Target, a VOC family protein from Nocardiaceae: MPSFPGLAHVAITVSDLERSVEWYSQLFDSRPVLDEDEESGGFHHSVFALADGMLFGLHTHHGSTAEAPFDERRTGLDHIAFGCSQEELIQWRERLTELKIEHSGIKHAHYGSGISFRDQDNVALEFFAPPA

Starting design, a 69-residue minibinder: GFFSPDMTLEELEQAGIEVVAQISRLRRSPDADSPKTQRELRRLKRMQREAAELMAEKSPNFRAYLRRQ

Computed backbone of the complex, before any changes:
Amino acid sequence: MPSFPGLAHVAITVSDLERSVEWYSQLFDSRPVLDEDEESGGFHHSVFALADGMLFGLHTHHGSTAEAPFDERRTGLDHIAFGCSQEELIQWRERLTELKIEHSGIKHAHYGSGISFRDQDNVALEFFAPPA
Amino acid sequence: GFFSPDMTLEELEQAGIEVVAQISRLRRSPDADSPKTQRELRRLKRMQREAAELMAEKSPNFRAYLRRQ
């Protein structure tokens, strides 16, 4: 009996695809591996390949406007966390500052440490490290 | 084909990145609407599809993404 599988990909809808592609390319230090219309689904996507086969997609949907910014208080997604080590978390803090991305700084708790920040549509993002 | 089926997933990802970047540069060019530029864009889109198909052969996650999106 197999264990329940982990996540294979995440996709978010963005208000301005070109702007978001540039922002996430800087964050991920990479460019999209695929950028095309998905005609059957009525959207355009730009897809990043992250570590361990994880895919992160940026979508815009034909004929609609994503004008409302993300709000974690609205029923749905609350946030996305990227996992790293405690040592790597320090490096990511420095990188966010270098990229001029506002962030919470490193916050420590008994269950681990995290840095919170926002993308161009206010999507809640986090680097999280479990205790060493 | 444009790419060897023997390329690794990492090599194919890099190839996809390069093809996407070239499509973007041509779409922004002053002669984007010219017949010559449109022919090259069609060629690059075929390259992008081939790279995506090869990535899907080597990556179950990429294959699932293409099938479900």

The site lay mostly on the target's strands. The binder's first two helices met the stretch from Arg31 to Asp35, including the hydrophobic Val33 and Leu34, while its third helix covered the target's His9, His45, Val47 and Leu55. All structures and binding outcomes here were computed, and none was measured. Swaps always name binder residues, and each trial was compared with the reference, the best design up to that point.

Trial 1 was R28L+R49F. In helix 1, Arg28 formed a salt bridge with the target's Glu18, while Arg49 in helix 2 had no steady partner. The variant was predicted to bind worse. Neither new residue held a contact, and the binder's Phe62 lost touch with the target's Val33. Giving up a charge pair for nothing in return was a plausible cause.

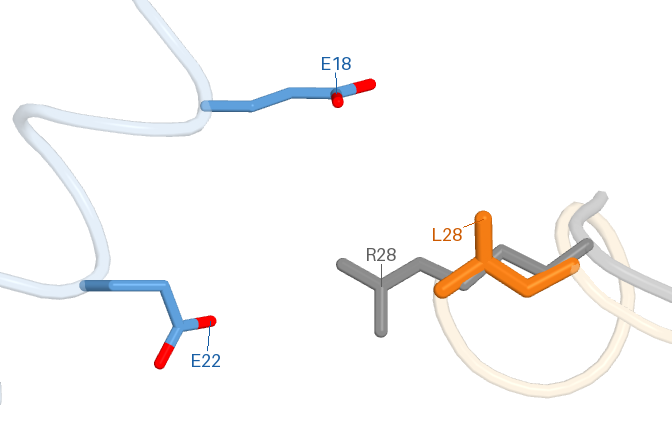
R28L near the target's Glu18 and Glu22, with the old side chain gray, the new one orange and target residues blue. Each close-up shows one of several predicted models, with close polar atoms joined by dashes; a bond that most other predictions lack is treated as absent in the text.

Trial 2, E13L+R49L+N61E, replaced the free Arg49 and two contact residues. Glu13 in helix 1 lay against the target's Val33 and Ala49, and Asn61 in helix 3 touched its Ala8 and Gly53, hydrogen-bonding to the Gly53 backbone. These swaps were predicted to weaken binding. The binder moved, with Leu13 on Val33 and Leu34 and Leu49 unengaged. Glu61 reached the Asp37 backbone but sat near the negative charges of Glu36 and Asp37, probably a poor trade.

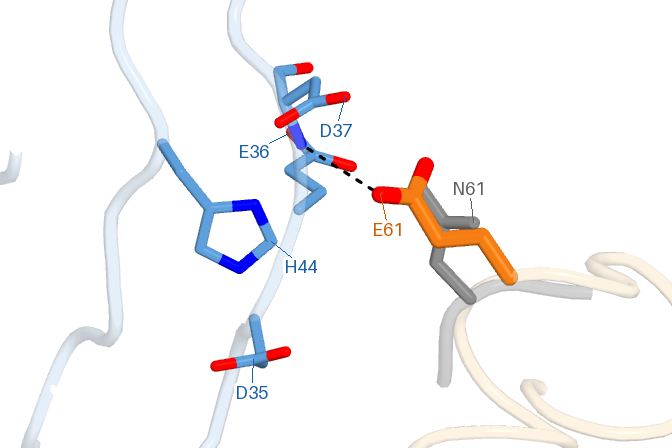
N61E with the target's Asp35, Glu36 and Asp37, the old binder superposed on the new pose.

Trial 3 combined I17N+V20L+R49K. Besides Arg49, it changed two helix 1 residues: Ile17, resting on the target's Arg31 and Val33, and Val20, on its Leu34 and Asp35. The design was predicted to bind far worse and could not be placed reliably. A polar residue at 17 or extra bulk at 20 may have spoiled the hydrophobic fit.

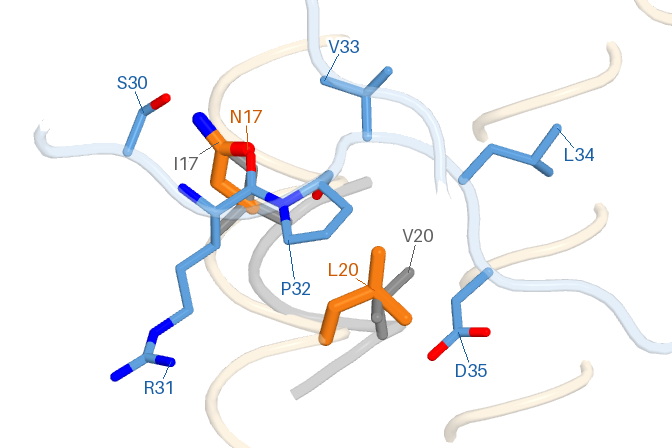
V20L and I17N along the target's Ser30 to Asp35.

Trial 4 made P35A+Q48I in helix 2. Pro35 had no lasting contact, whereas Gln48 touched the target's Leu34 and hydrogen-bonded to its Asp35 backbone. Predicted binding was much weaker, with no dependable pose. Isoleucine cannot make that bond, although losing the proline could also have altered the helix.

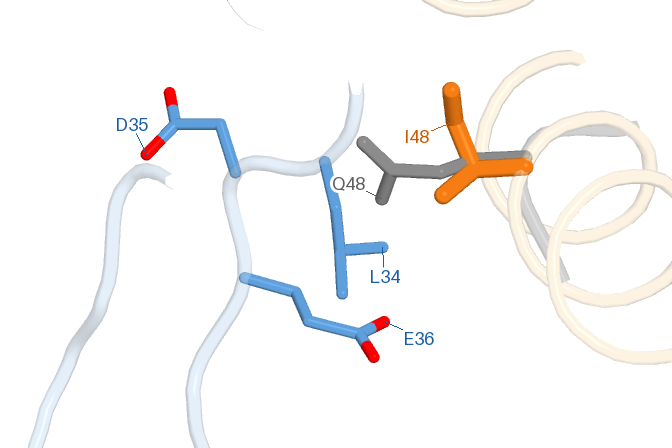
Q48I overlaid on the earlier pose, beside the target's Leu34, Asp35 and Glu36.

In trial 5, G16R+N61D, Gly16 of helix 1 had only grazed the target's Pro32 and Val33, and Asn61 had its bond to Gly53. This pair was predicted to weaken binding greatly, and the placement became uncertain. Arginine may not have fitted the space at 16, and aspartate lacks asparagine's hydrogen-bond donor.

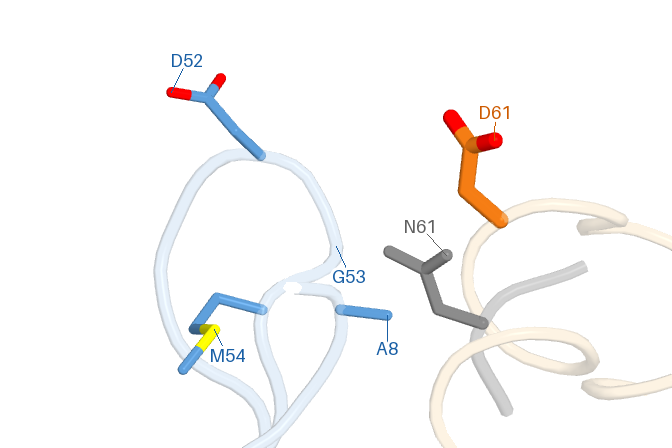
N61D overlaid on the earlier pose, near the target's Ala8, Asp52 and Gly53.

Trial 6 was M55R+N61A+Q69E. Along with Asn61, it replaced Met55 of helix 2, which leaned on the target's Val33, and the terminal Gln69, which touched its Phe43. The result was predicted to bind far worse. No trustworthy complex emerged, perhaps because a charge had replaced a hydrophobic contact and the bond to Gly53 was no longer possible.

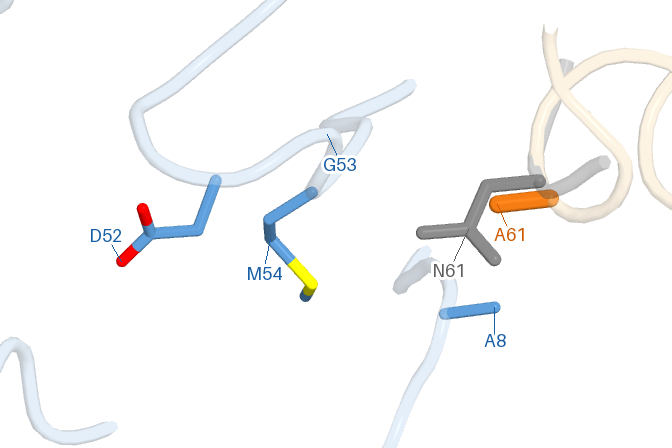
N61A next to the target's Ala8, Asp52 and Gly53.

Trial 7, E13G+Q48M, changed the residues facing the target's Val33 and Ala49 and its Asp35 backbone, respectively. Binding was predicted to be much worse, and the pose was unresolved. Glycine offers no side chain and tends to loosen helices, while methionine cannot stand in for an amide, so either could have contributed.

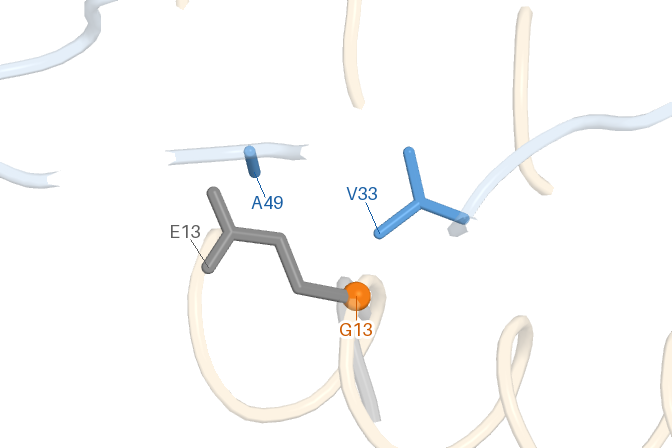
E13G overlaid on the earlier pose, by the target's Val33 and Ala49.

Trial 8 applied R28K+Q48S to the residues bonded to the target's Glu18 and Asp35. The variant was predicted to bind about as well, and the reference stayed. Lys28 kept the salt bridge, Ser48 only brushed Leu34, and the binder's Tyr65 gained a contact with the target's Gly57. The backbone bond from position 48 therefore seemed dispensable, at least here.

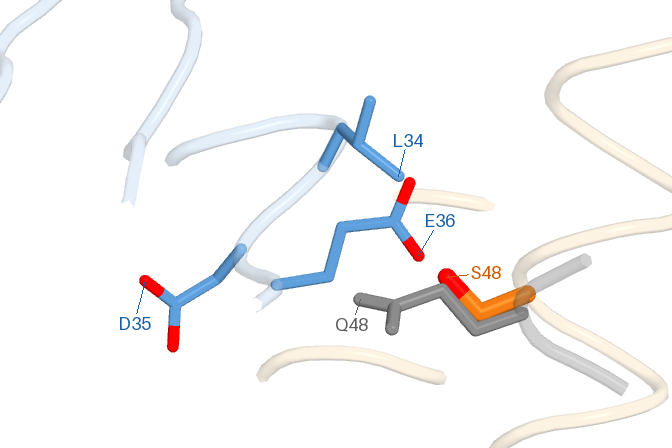
Q48S beside the target's Leu34, Asp35 and Glu36.

Trial 9 was Q48N+Y65K. Gln48 had its contacts with the target's Leu34 and Asp35, while Tyr65 in helix 3 covered His9, His45, Val47 and Leu55 and hydrogen-bonded to His59. Together the swaps were predicted to strengthen binding, and this design became the reference. Asn48 still touched Leu34 and now bonded to the backbone of both Val33 and Asp35. Lys65 lay on His9 and Leu55 and bonded to His45 and His59. The shorter amide may have matched the strand better, but the gain could not be divided between the swaps.

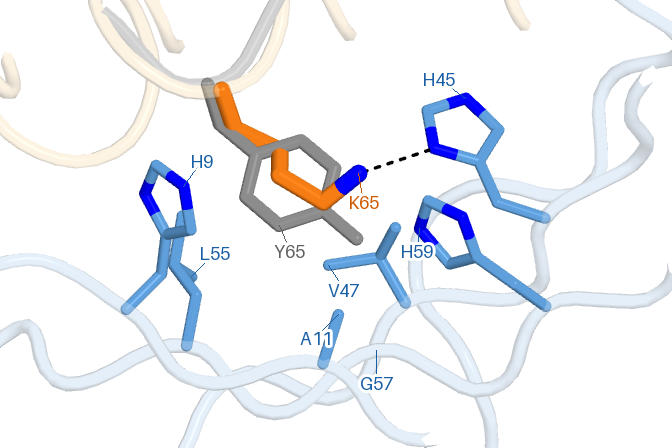
Y65K among the target's His9, His45, Val47, Leu55 and His59.

Trial 10 made E13D+R49Y on the new reference, where Glu13 still met the target's Val33 and Ala49, and the binder's Arg49 now formed a salt bridge with Glu36. The design was predicted to bind far worse, with no credible placement. Tyrosine could not keep the charge pair, and aspartate was possibly too short to preserve the packing.

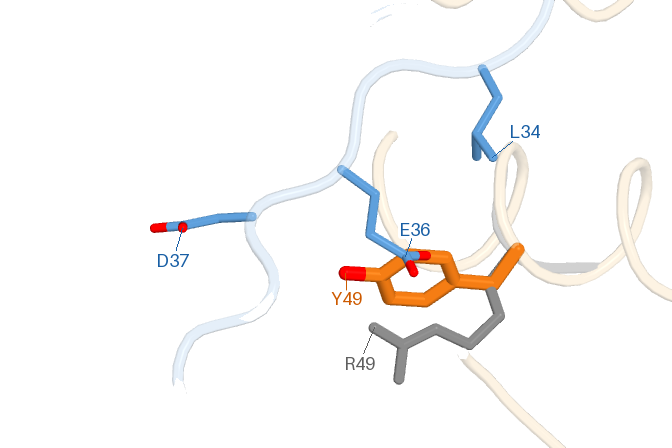
R49Y overlaid on the earlier pose, near the target's Leu34, Glu36 and Asp37.

In trial 11, R28K+F62Y, Arg28 had been only just in reach of the target's Glu18, and Phe62 of helix 3 sat on its Val33, Leu34 and Leu55. The swaps were predicted to weaken binding sharply. The binder adopted another pose, with Lys28 paired to Asp52 and Tyr62 against Asp35. Since R28K had been tolerated in trial 8, the likelier problem was a hydroxyl in a hydrophobic patch.

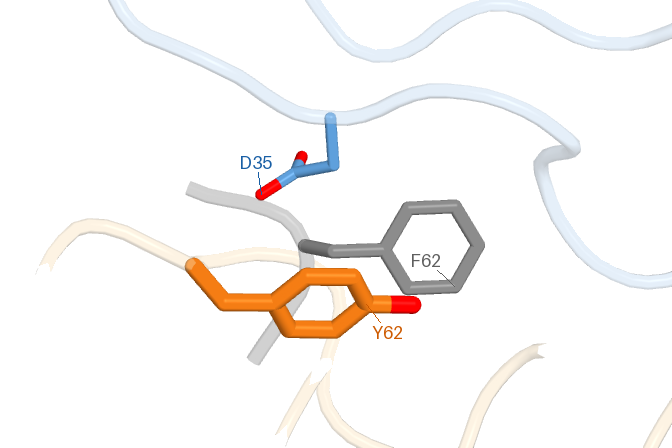
F62Y and the target's Asp35, the old binder superposed on the new pose.

Trial 12 was R27F+A64Y. Arg27 in helix 1 made a salt bridge with the target's Asp35, and Ala64 in helix 3 skimmed its His9. Predicted binding was far worse, and the complex was poorly defined. The lost charge pair or crowding by a new ring might explain it.

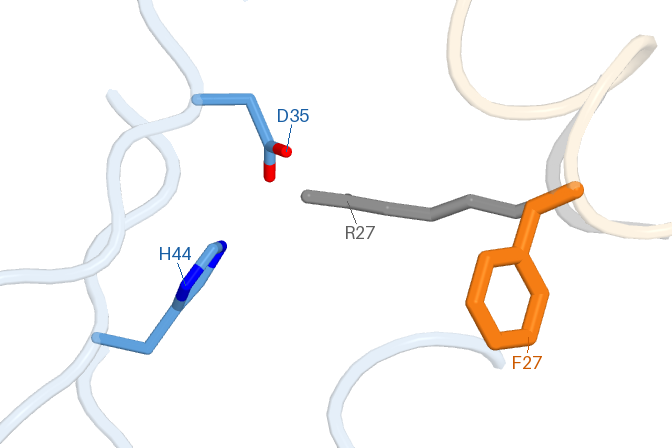
R27F overlaid on the earlier pose, with the target's Asp35 and His44.

Trial 13, V20E+R28K+F62L, involved Val20 on the target's Pro32, Leu34 and Asp35, Arg28 at the fringe of Glu18, and Phe62 on the hydrophobic patch. It was predicted to bind much worse and gave no reliable pose. Glu20 would bring a negative charge toward Asp35, and leucine may have underfilled the ring's space.

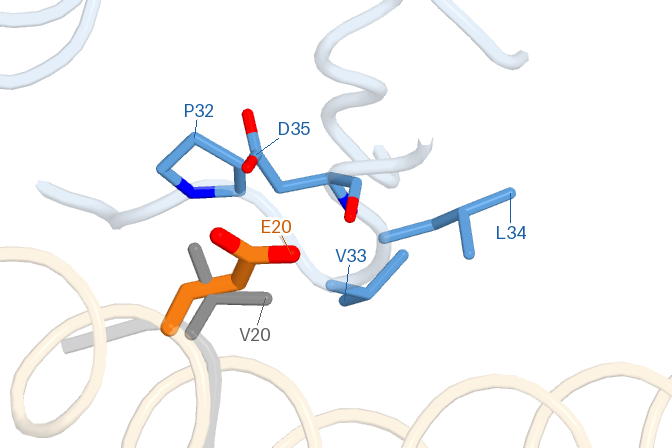
V20E overlaid on the earlier pose, along the target's Pro32 to Asp35.

Trial 14 paired G16L+K65Q. Gly16 lay just beside the target's Pro32 and Val33, while Lys65 touched its His9 and Leu55 and bonded to His45 and His59. A large weakening of binding was predicted, with the binder's position in doubt. As in trial 5, bulk at 16 was a suspect, though Gln65 could not be excluded.

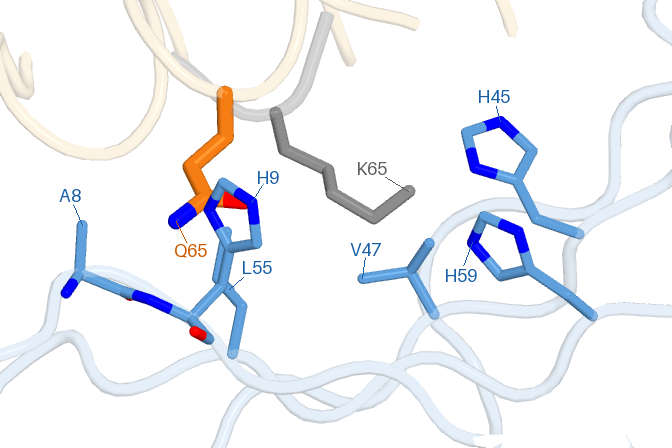
K65Q overlaid on the earlier pose, near the target's His9, His45, Leu55 and His59.

Trial 15 was E13D+Q69L, with Glu13 on the target's Val33 and Ala49 and Gln69 now touching its Glu38. This variant was predicted to bind far worse and lacked a convincing pose. It shared E13D with trial 10, which pointed toward the shortened side chain without isolating it.

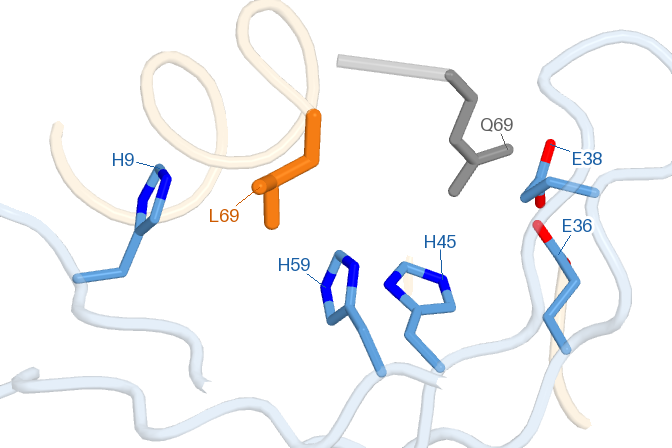
Q69L overlaid on the earlier pose, near the target's Glu36, Glu38 and His45.

Trial 16 made I23L+M55H. Ile23 in helix 1 had marginal contact with the target's Asp35, and Met55 rested on its Val33. The pair was predicted to weaken binding greatly. In the altered pose, His55 lay on Leu34 and Asp35, and Leu23 had no stable partner. A polar ring probably suited Val33 less than flexible, nonpolar methionine did.

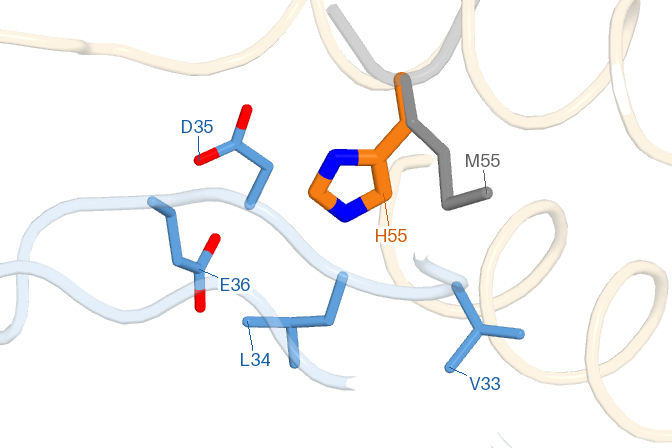
M55H with the target's Val33 to Glu36, the old binder superposed on the new pose.

Trial 17 combined I23L+K65L+Q69K. Ile23 was at the edge of the target's Asp35, Lys65 lay among its histidines and Leu55, and Gln69 touched Glu38. The design was predicted to bind better and became the reference. Leu65 gave up the hydrogen bonds but nestled against His9, Val47 and Leu55, while Leu23 only grazed Asp35 and Lys69 grazed Ser40. Hydrophobic packing at 65 was a plausible source of the gain, although no swap was tested alone.

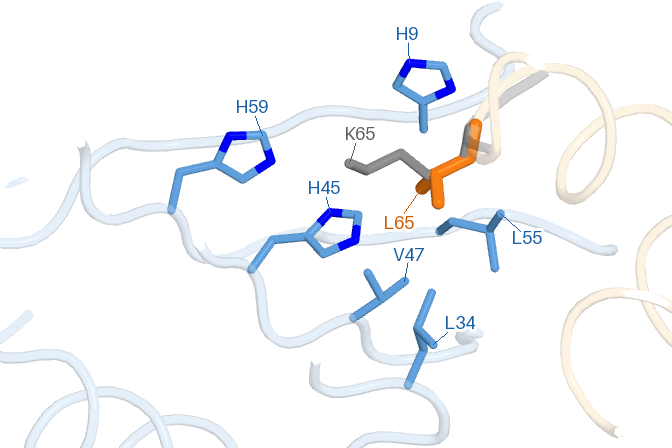
K65L among the target's His9, His45, Val47, Leu55 and His59.

That design was the best overall. It carried I23L+Q48N+Y65L+Q69K relative to the start, had a confidently modelled interface, and was predicted to bind far better than the starting design.

Final design: GFFSPDMTLEELEQAGIEVVAQLSRLRRSPDADSPKTQRELRRLKRMNREAAELMAEKSPNFRALLRRK

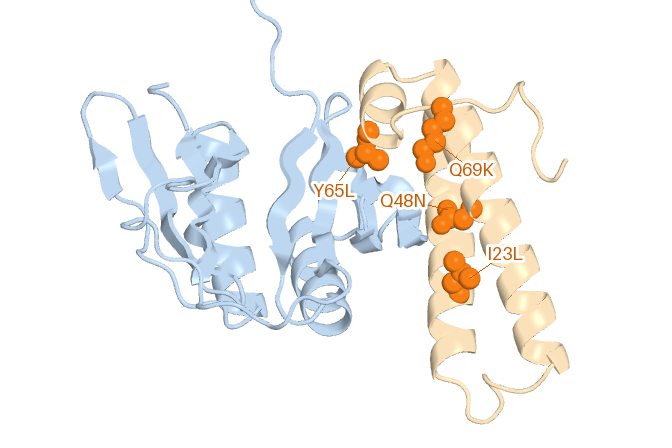
The final complex, with the target pale blue, the binder pale orange and side chains that differ from the start as orange spheres.

For this target, the predictions favored a nonpolar core over Val33, Leu34, Val47 and Leu55, supplied by the binder's Ile17, Val20, Ala52, Met55, Phe62 and Leu65, with the long side chain of Glu13 alongside. They also favored amides that reach the target's backbone: Asn48 for Val33 and Asp35, and Asn61 for Gly53. Around the core, positive charges matched the acidic surface, with the binder's Arg27 meeting Asp35, Arg28 meeting Glu18 and Glu22, and Arg49 meeting Glu36.

The changes to avoid were bulk at binder position 16, a shorter side chain at 13, polar or charged groups at 17, 20, 55 and 62, large hydrophobic residues at 48, and loss of the amide at 61 or the positive charges at the rim. Because every trial bundled several swaps, these preferences remain inferences.